The surface this nanobody covers is mostly helix, with some adjoining loops, and it mixes nonpolar side chains with charged ones. It belongs to a DUF982 domain-containing protein from Shinella. All structures and binding changes here are computed predictions, not measurements.

Target sequence: MKRGQWSEPVTFETQRHGQYRTIASAEEAAGVLIGQWPREDGKALRKACKACLDALEGLGDAETARRAFLRAADEAKVYTCDRDEMPTVRPGED

Starting nanobody: QVQLVESGGGLVQAGGSLRLSCTASGRIDSRFMMAWFRQAPGKERDRVSAILLAGGITWYHDSVKGRFTISRDNAKNTVYLQMNSLKPEDTAVYYCAAIELAGSYDGKFYYYWGQGTQVTVSS

In silico complex, binder last:
């Protein structure tokens, strides 16, 4: 079971131009944030890491982590797709 | 207030294995990320692998996926990097870092760094 499951997923552009990923949990978000995130510092990044940690430890709710991830993406200039835009996942691209 | 002691570096033939250890003294809790970085001469320091102590969530740079494994001793302030199928391209000084993730509002993570340990992979 994925920890910190979100009601709505988030789709974002990876560091490879034109490549997108979709995540739906605080667990997945934590993995993205600690990986090759475009920034190593930032107030929103720190808050997203904390929100994900809280959700993974049962001390915070998953939707708080989702919102914090979106703010971290904005801070880092990572493009995210709005649910109203409903991006199509491109199968077989990699 | 956190000191990191690395060990396990050395010289190894291509295809071989090494296990790096990083032991923290001082307060390391579930709000930390532990990470391994490496820096080869003339190159930028790159993050190789990381682990969030809360939940044991791991990350690997693409160049090491399937060959390197980060792990921790649940009872101790120690993380390991098991490096298998080593290649000459893995030659670098490897640094352990501890990063406090739950902190002040200044927008900067505070990093605690080890001294580095040389890993040399001969062809």
């Amino acid at each position: 079971m994925k920890r910190g499951q979100w009601s709505e997923p988030v789709t974002f552009e990876t560091q490879r131009h034109g490549q997108y990923r979709t995540i739906a949990s605080a667990e997945e978000a934590a993995g993205v944030l600690i990986g090759q995130w475009p920034r190593e510092d930032g107030k929103a990044l720190r808050k997203a890491c904390k929100a994900c940690l809280d959700a993974l430890e049962g001390l915070g709710d998953a939707e708080t982590a989702r919102r914090a991830f979106l703010r971290a993406a904005d801070e880092a200039k990572v493009y995210t797709c709005d649910r109203d835009e409903m991006p199509t996942v491109r199968p077989g691209e990699d | 207030q956190v000191q990191l002691v690395e060990s396990g570096g050395g010289l190894v033939q291509a295809g071989g294995s090494l296990r790096l250890s990083c032991t923290a003294s001082g307060r390391i809790d579930s709000r930390f990320m532990m990470a391994w970085f490496r820096q080869a001469p003339g190159k930028e320091r790159d993050r190789v692998s990381a682990i969030l102590l809360a939940g044991g969530i791991t990350w690997y740079h693409d160049s090491v996926k399937g060959r390197f494994t980060i792990s921790r001793d649940n009872a101790k302030n120690t993380v390991y990097l098991q490096m298998n199928s080593l290649k000459p391209e893995d030659t670098a000084v490897y640094y352990c870092a501890a990063i406090e993730l739950a902190g002040s509002y200044d927008g900067k993570f505070y990093y605690y760094w080890g001294q580095g340990t040389q890993v040399t992979v001969s062809s």

Residues are numbered sequentially along each chain, not by an antibody scheme. Every mutation is in the nanobody, and each variant is built on and compared with the working design, the best so far.

## Variant 1: S104T+D106I

Q: In CDR3, the backbone of Ser104 hydrogen-bonds to target Arg46, which Asp106 also grazes. What do two branched side chains do here?

A: Predicted affinity decreases. Neither new residue keeps hold of the target. Tyr105 now leans on target Arg46, but Leu101 and Gly107 lose contacts, suggesting that the loop shifts.

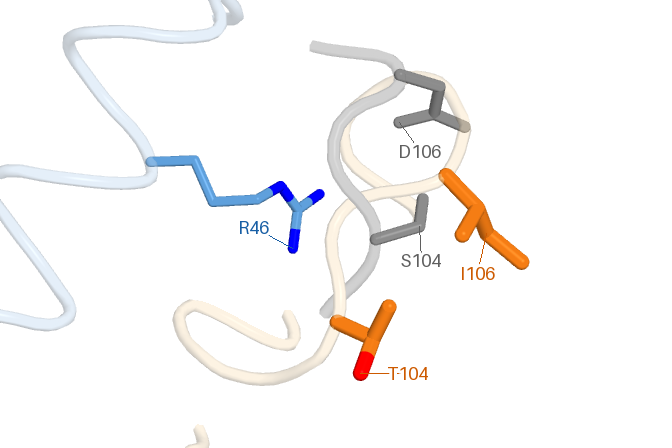
S104T+D106I beside target Arg46, with old side chains in gray, new ones in orange and the target in blue. In every panel, a dashed line is a polar contact in that particular model; some don't hold up in repeat predictions, and the text doesn't count them.

## Variant 2: W59L+K108N

Q: Trp59 in CDR2 lies across target Ile34, Gly35 and Gln36, while the backbone of CDR3's Lys108 hydrogen-bonds to target Arg46. How do smaller residues fare?

A: The predicted effect is strongly negative, and the nanobody cannot be placed reliably. Leucine may cover too little of the surface under the flat tryptophan ring, though K108N could also contribute.

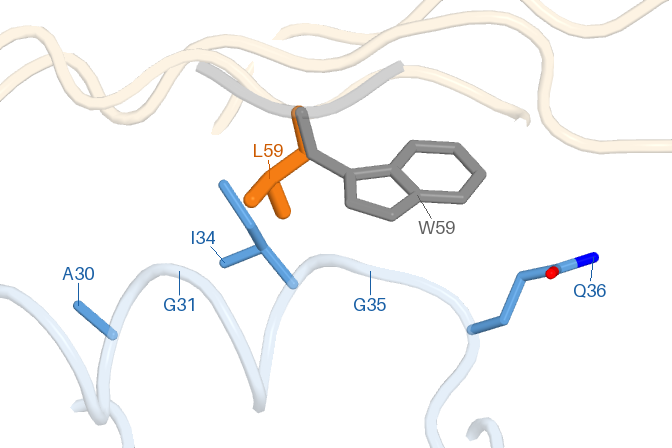
W59L, overlaid on the working design's pose, near target Ile34, Gly35 and Gln36.

## Variant 3: A102Q+F109W

Q: In CDR3, Ala102 brushes target Lys50, and Phe109 rests against target Glu40, Asp41, Leu45 and Arg46. What if both grow?

A: Predicted affinity is lower. Gln102 meets target Lys50 and Trp109 reaches target Cys49, but position 109 gives up target Glu40 and Asp41, including a backbone hydrogen bond. The larger ring probably has to sit differently.

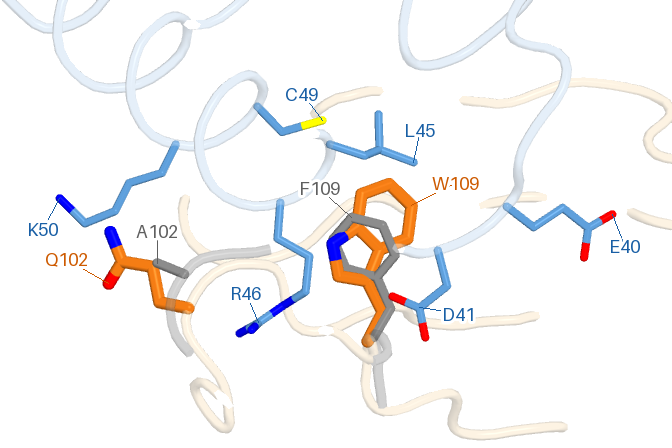
A102Q+F109W with target Glu40, Asp41, Leu45, Arg46, Cys49 and Lys50.

## Variant 4: I57L+L101F

Q: Ile57 in CDR2 contacts target Glu27 and Leu56, and Leu101 in CDR3 contacts target Leu53. What comes of two swaps that stay hydrophobic?

A: The pair is predicted to weaken binding sharply. No trustworthy complex emerges, so contacts cannot show which mutation is responsible.

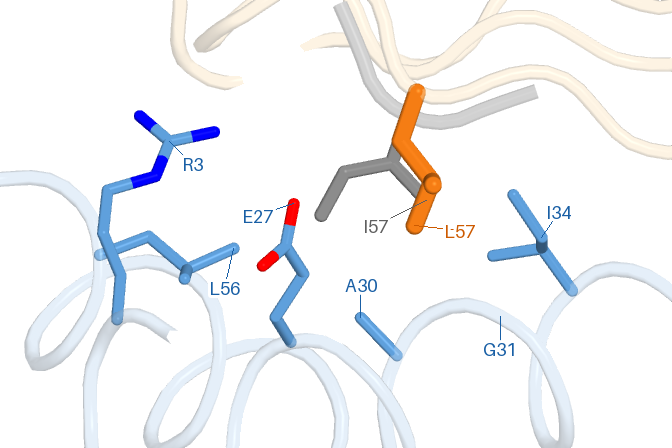
I57L among target Glu27, Ala30, Gly31, Ile34 and Leu56.

## Variant 5: F32W+E100D

Q: Neither Phe32 in CDR1 nor Glu100 in CDR3 consistently touches the target. Do a larger ring and a shorter acid matter?

A: Predicted affinity is essentially unchanged, and the starting sequence remains the working design. Trp32 stays off the target and Asp100 only skims target Arg46, so both positions seem peripheral.

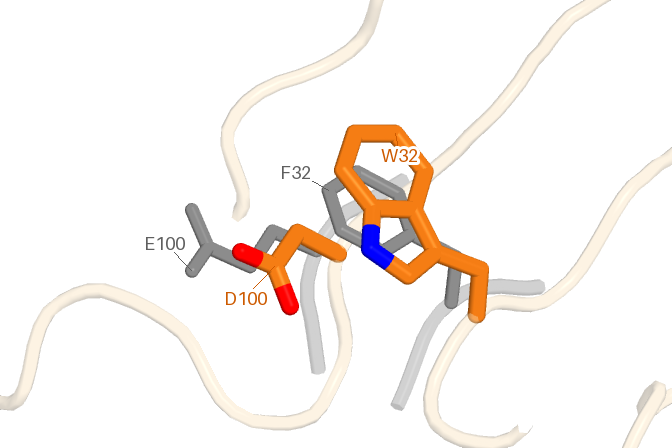
F32W+E100D, with no target residue near enough to draw.

## Variant 6: A54L+L101F

Q: Ala54 in CDR2 sits against target Glu57, and Leu101 against target Leu53. What does more nonpolar bulk do at both?

A: Predicted affinity increases, and this becomes the working design. Leu54 adds target Leu53 and Leu56, while Phe101 settles among target Ala30, Leu33, Ile34, Cys49 and Leu53. Burying this greasy patch plausibly outweighs the hydrogen bonds lost from Ser30 and Lys108. Variant 4 also carried L101F, so the accompanying mutation matters.

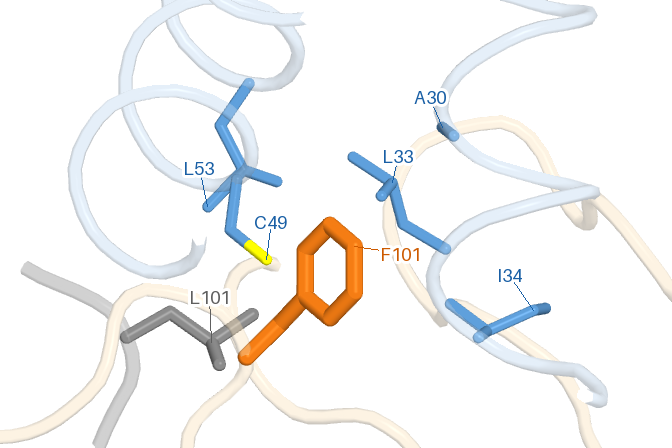
L101F with target Ala30, Leu33, Ile34, Cys49 and Leu53.

## Variant 7: A50Y+G55A

Q: In CDR2, Ala50 now touches target Ile34, and Gly55 lies just within reach of target Arg3. What happens when these small residues are enlarged?

A: The change is computed to be highly unfavorable, leaving the binding geometry unresolved. Tyrosine may crowd target Ile34, or the loop may need glycine's flexibility.

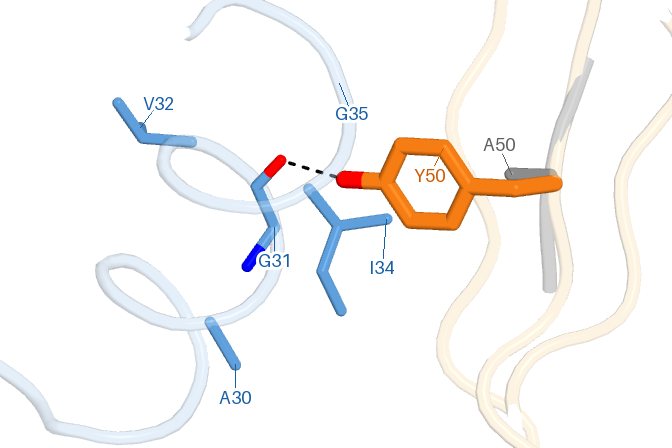
A50Y near target Ala30, Gly31, Val32, Ile34 and Gly35.

## Variant 8: Y105D+Y111R

Q: Tyr105 and Tyr111 in CDR3 make no lasting contact with the target. What if both become charged?

A: The predicted effect is positive, and both mutations are kept. Arg111 lightly touches target Glu40, while Asp105 finds no regular partner. Charge attraction may help, but such sparse contacts explain little.

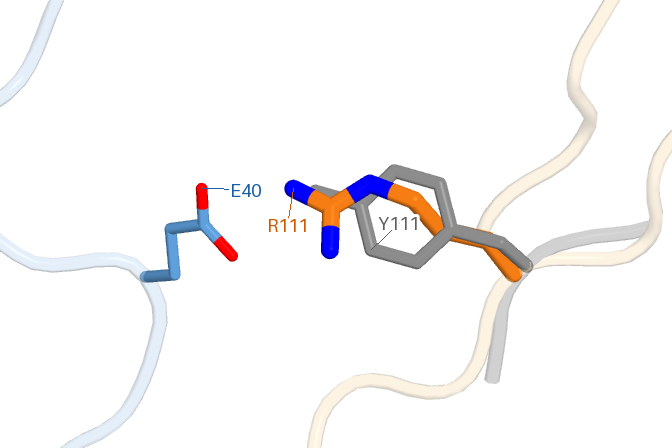
Y111R beside target Glu40.

## Variant 9: S30M+W59D

Q: Ser30 in CDR1 now only grazes target Glu57, and Trp59 still covers target Ile34, Gly35 and Gln36. How do methionine and aspartate compare?

A: Predicted affinity decreases. Met30 does not engage, Asp59 misses target Gln36, and Ala50 comes off target Ile34. As in variant 2, losing the broad ring is a likely cause, though it is not isolated.

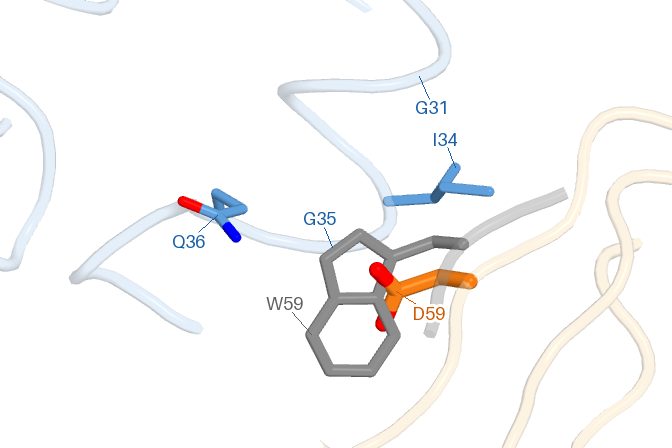
W59D with target Gly31, Ile34, Gly35 and Gln36.

## Variant 10: M33V+Y110K

Q: Met33 in CDR1 presses on target Ile34, while Tyr110 in CDR3 has no consistent target partner. What follows from shortening one and charging the other?

A: Predicted affinity is much higher, and both mutations join the working design. Val33 still meets target Ile34, and Lys110 stays off the interface. Elsewhere, Asp105 gains a salt bridge to target Arg46 and framework Arg47 settles against target Gly35, while Phe101 and Ala102 lose some packing. Compact valine may let the surfaces seat better, but Lys110 could also influence CDR3.

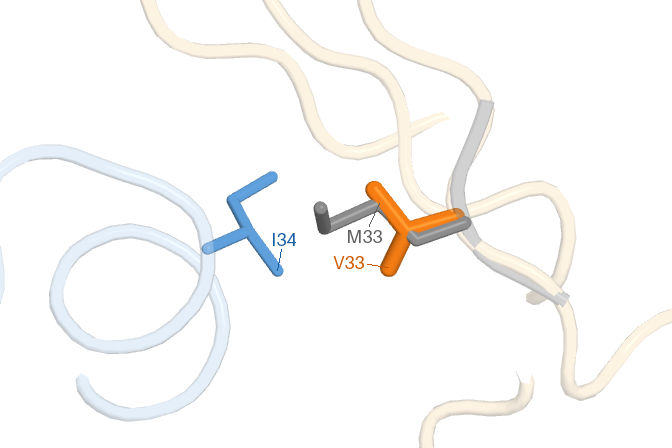
M33V beside target Ile34.

## Variant 11: L52Q+D106E

Q: Leu52 in CDR2 spans target Ile34 and Leu53, and Asp106 brushes target Lys43. What is the effect of an amide at 52 and a longer acid at 106?

A: They are predicted to weaken binding greatly, with no dependable docked arrangement. Glutamine probably suits these nonpolar neighbours poorly, since their side chains offer it no hydrogen bonds.

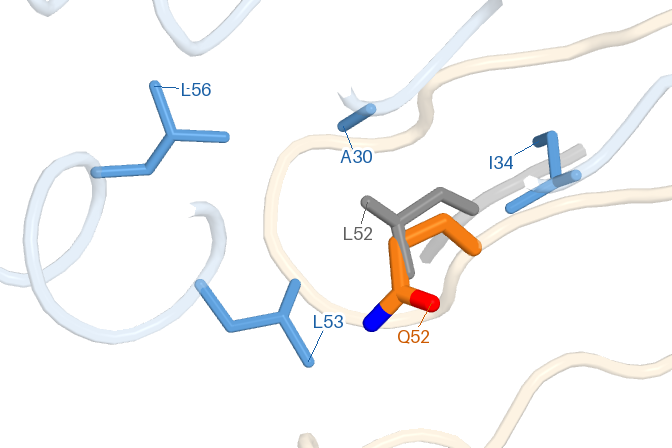
L52Q with target Ala30, Ile34, Leu53 and Leu56.

## Variant 12: I51L+L52H

Q: Ile51 in CDR2 makes glancing contact with target Ile34, next to Leu52 on target Ile34 and Leu53. How do leucine and histidine do here?

A: Predicted affinity is far lower. His52 keeps target Leu53, but neither new residue holds target Ile34. Arg31 and Leu54 also lose packing, and framework Asp62 loses its salt bridge to target Arg16. Despite new CDR3 contacts, the polar ring seems to unsettle the hydrophobic centre.

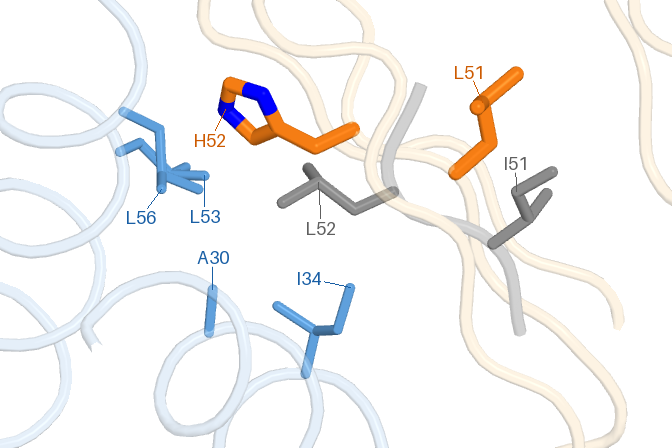
I51L+L52H near target Ala30, Ile34, Leu53 and Leu56.

## Variant 13: R31I+D106S

Q: Arg31 in CDR1 forms salt bridges with target Asp54 and Glu57 and lies on target Leu53, but is close to the like-charged target Lys50. Asp106 skims target Lys43. What if both binder charges go?

A: The predicted effect is strongly negative, and the nanobody's placement becomes uncertain. Those salt bridges probably matter more than any repulsion relieved.

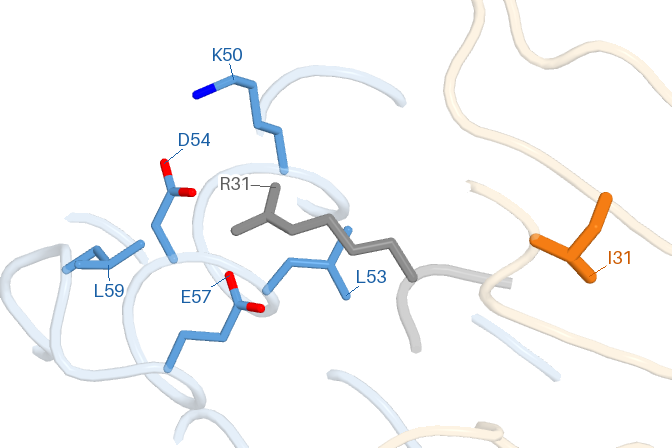
R31I, overlaid on the working design's pose, with target Lys50, Leu53, Asp54 and Glu57.

## Variant 14: L52S+G103A

Q: Leu52 contacts target Ile34 and Leu53, and Gly103 in CDR3 just reaches target Arg46. What about serine and alanine in their places?

A: Predicted affinity decreases steeply, with no reliable complex to inspect. G103A may play a part, but every polar replacement of Leu52 has accompanied a large drop, which suggests a need for nonpolar packing there.

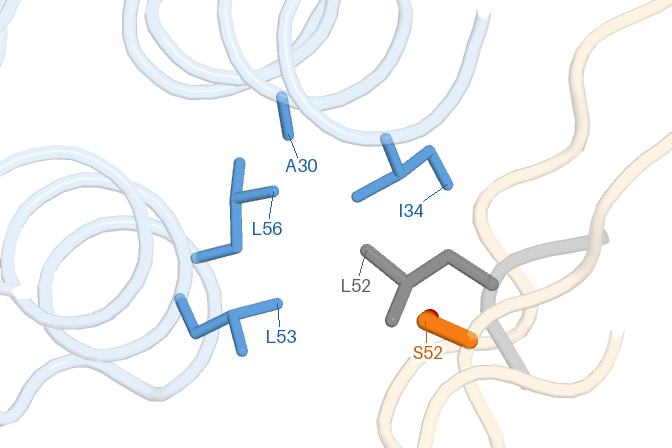
L52S among target Ala30, Ile34, Leu53 and Leu56.

## Variant 15: V33M+I57L

Q: Val33 touches target Ile34, and Ile57 touches target Glu27 and Leu56. What happens when methionine returns and isoleucine becomes leucine?

A: The combination is computed to be unfavorable. Met33 retains target Ile34, while Leu57 moves onto target Ala30, Gly31 and Ile34. Ala50 and Leu52 both lose that isoleucine, so either newcomer may be displacing its neighbours.

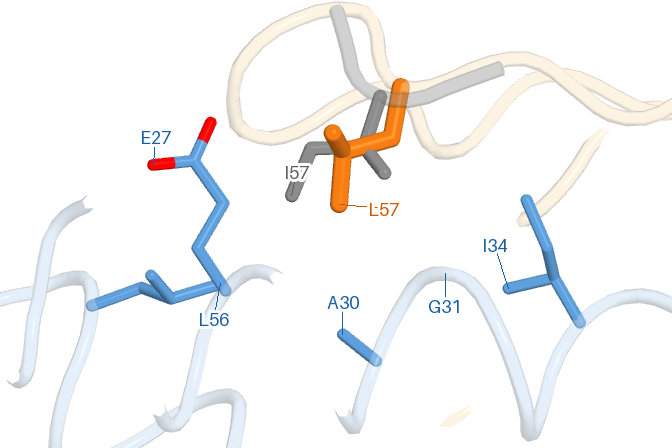
I57L with target Glu27, Ala30, Gly31, Ile34 and Leu56.

## Variant 16: R31S+G107I

Q: Arg31 pairs with target Asp54 and Glu57, and Gly107 in CDR3 hydrogen-bonds to target Gly42, backbone to backbone. What if the first shrinks and the second grows?

A: Predicted affinity is much lower. Ser31 merely brushes target Leu53, Ile107 trades the hydrogen bond for contact with target Lys43, and Asp105 loses its salt bridge to target Arg46. Polar anchors disappear in both loops, so either mutation could be costly.

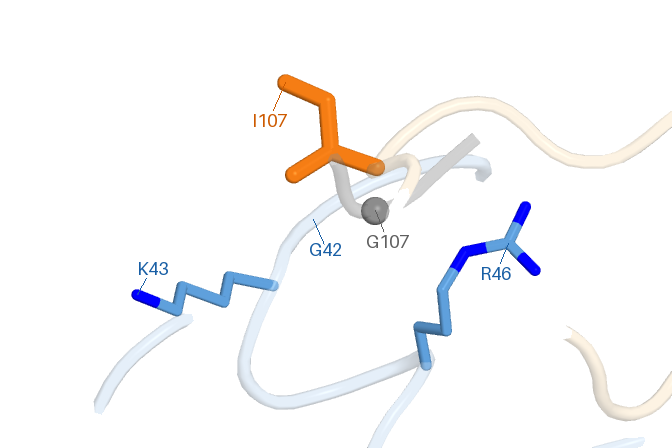
G107I beside target Gly42, Lys43 and Arg46.

## The best design and what the target wants

The best design is variant 10, which carries M33V+A54L+L101F+Y105D+Y110K+Y111R. Its predicted affinity is far higher than the starting nanobody's, and its interface is modelled with confidence.

Final sequence: QVQLVESGGGLVQAGGSLRLSCTASGRIDSRFVMAWFRQAPGKERDRVSAILLLGGITWYHDSVKGRFTISRDNAKNTVYLQMNSLKPEDTAVYYCAAIEFAGSDDGKFKRYWGQGTQVTVSS

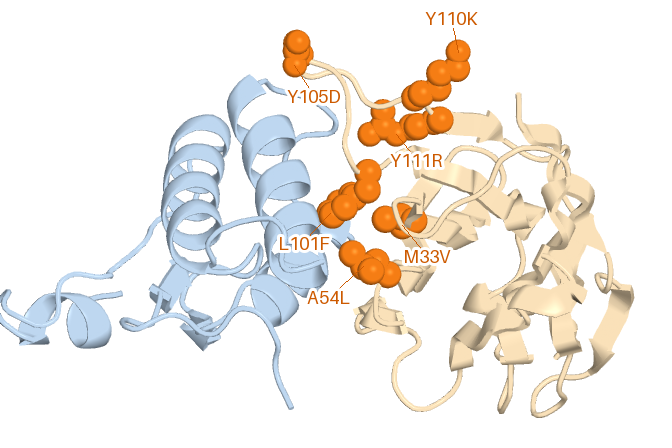
The whole final complex, with the target in pale blue, the nanobody in pale orange and the side chains that differ from the start as orange spheres.

The predictions favor a closely fitted hydrophobic centre over target Ile34 and Leu53. On the binder, that means Leu52 and aromatic Phe101 spanning both, compact Val33 and Ala50 beside them, and aliphatic Leu54 and Ile57 reaching target Leu56. Trp59 lays a broad ring across target Ile34 to Gln36, and Phe109 covers target Leu45 and its neighbours.

Around this centre, they favor complementary charges: binder Arg31 against target Asp54 and Glu57, binder Asp105 against target Arg46, and binder Lys108 and Arg111 against target Asp41 and Glu40, respectively. Binder Gly107 adds a backbone hydrogen bond.

They disfavor polar residues at binder position 52, removal of Arg31 or Trp59, leucine at 57, and extra bulk at 50, 107 or 109. Because the mutations all come in pairs, each of these single-position preferences remains an inference.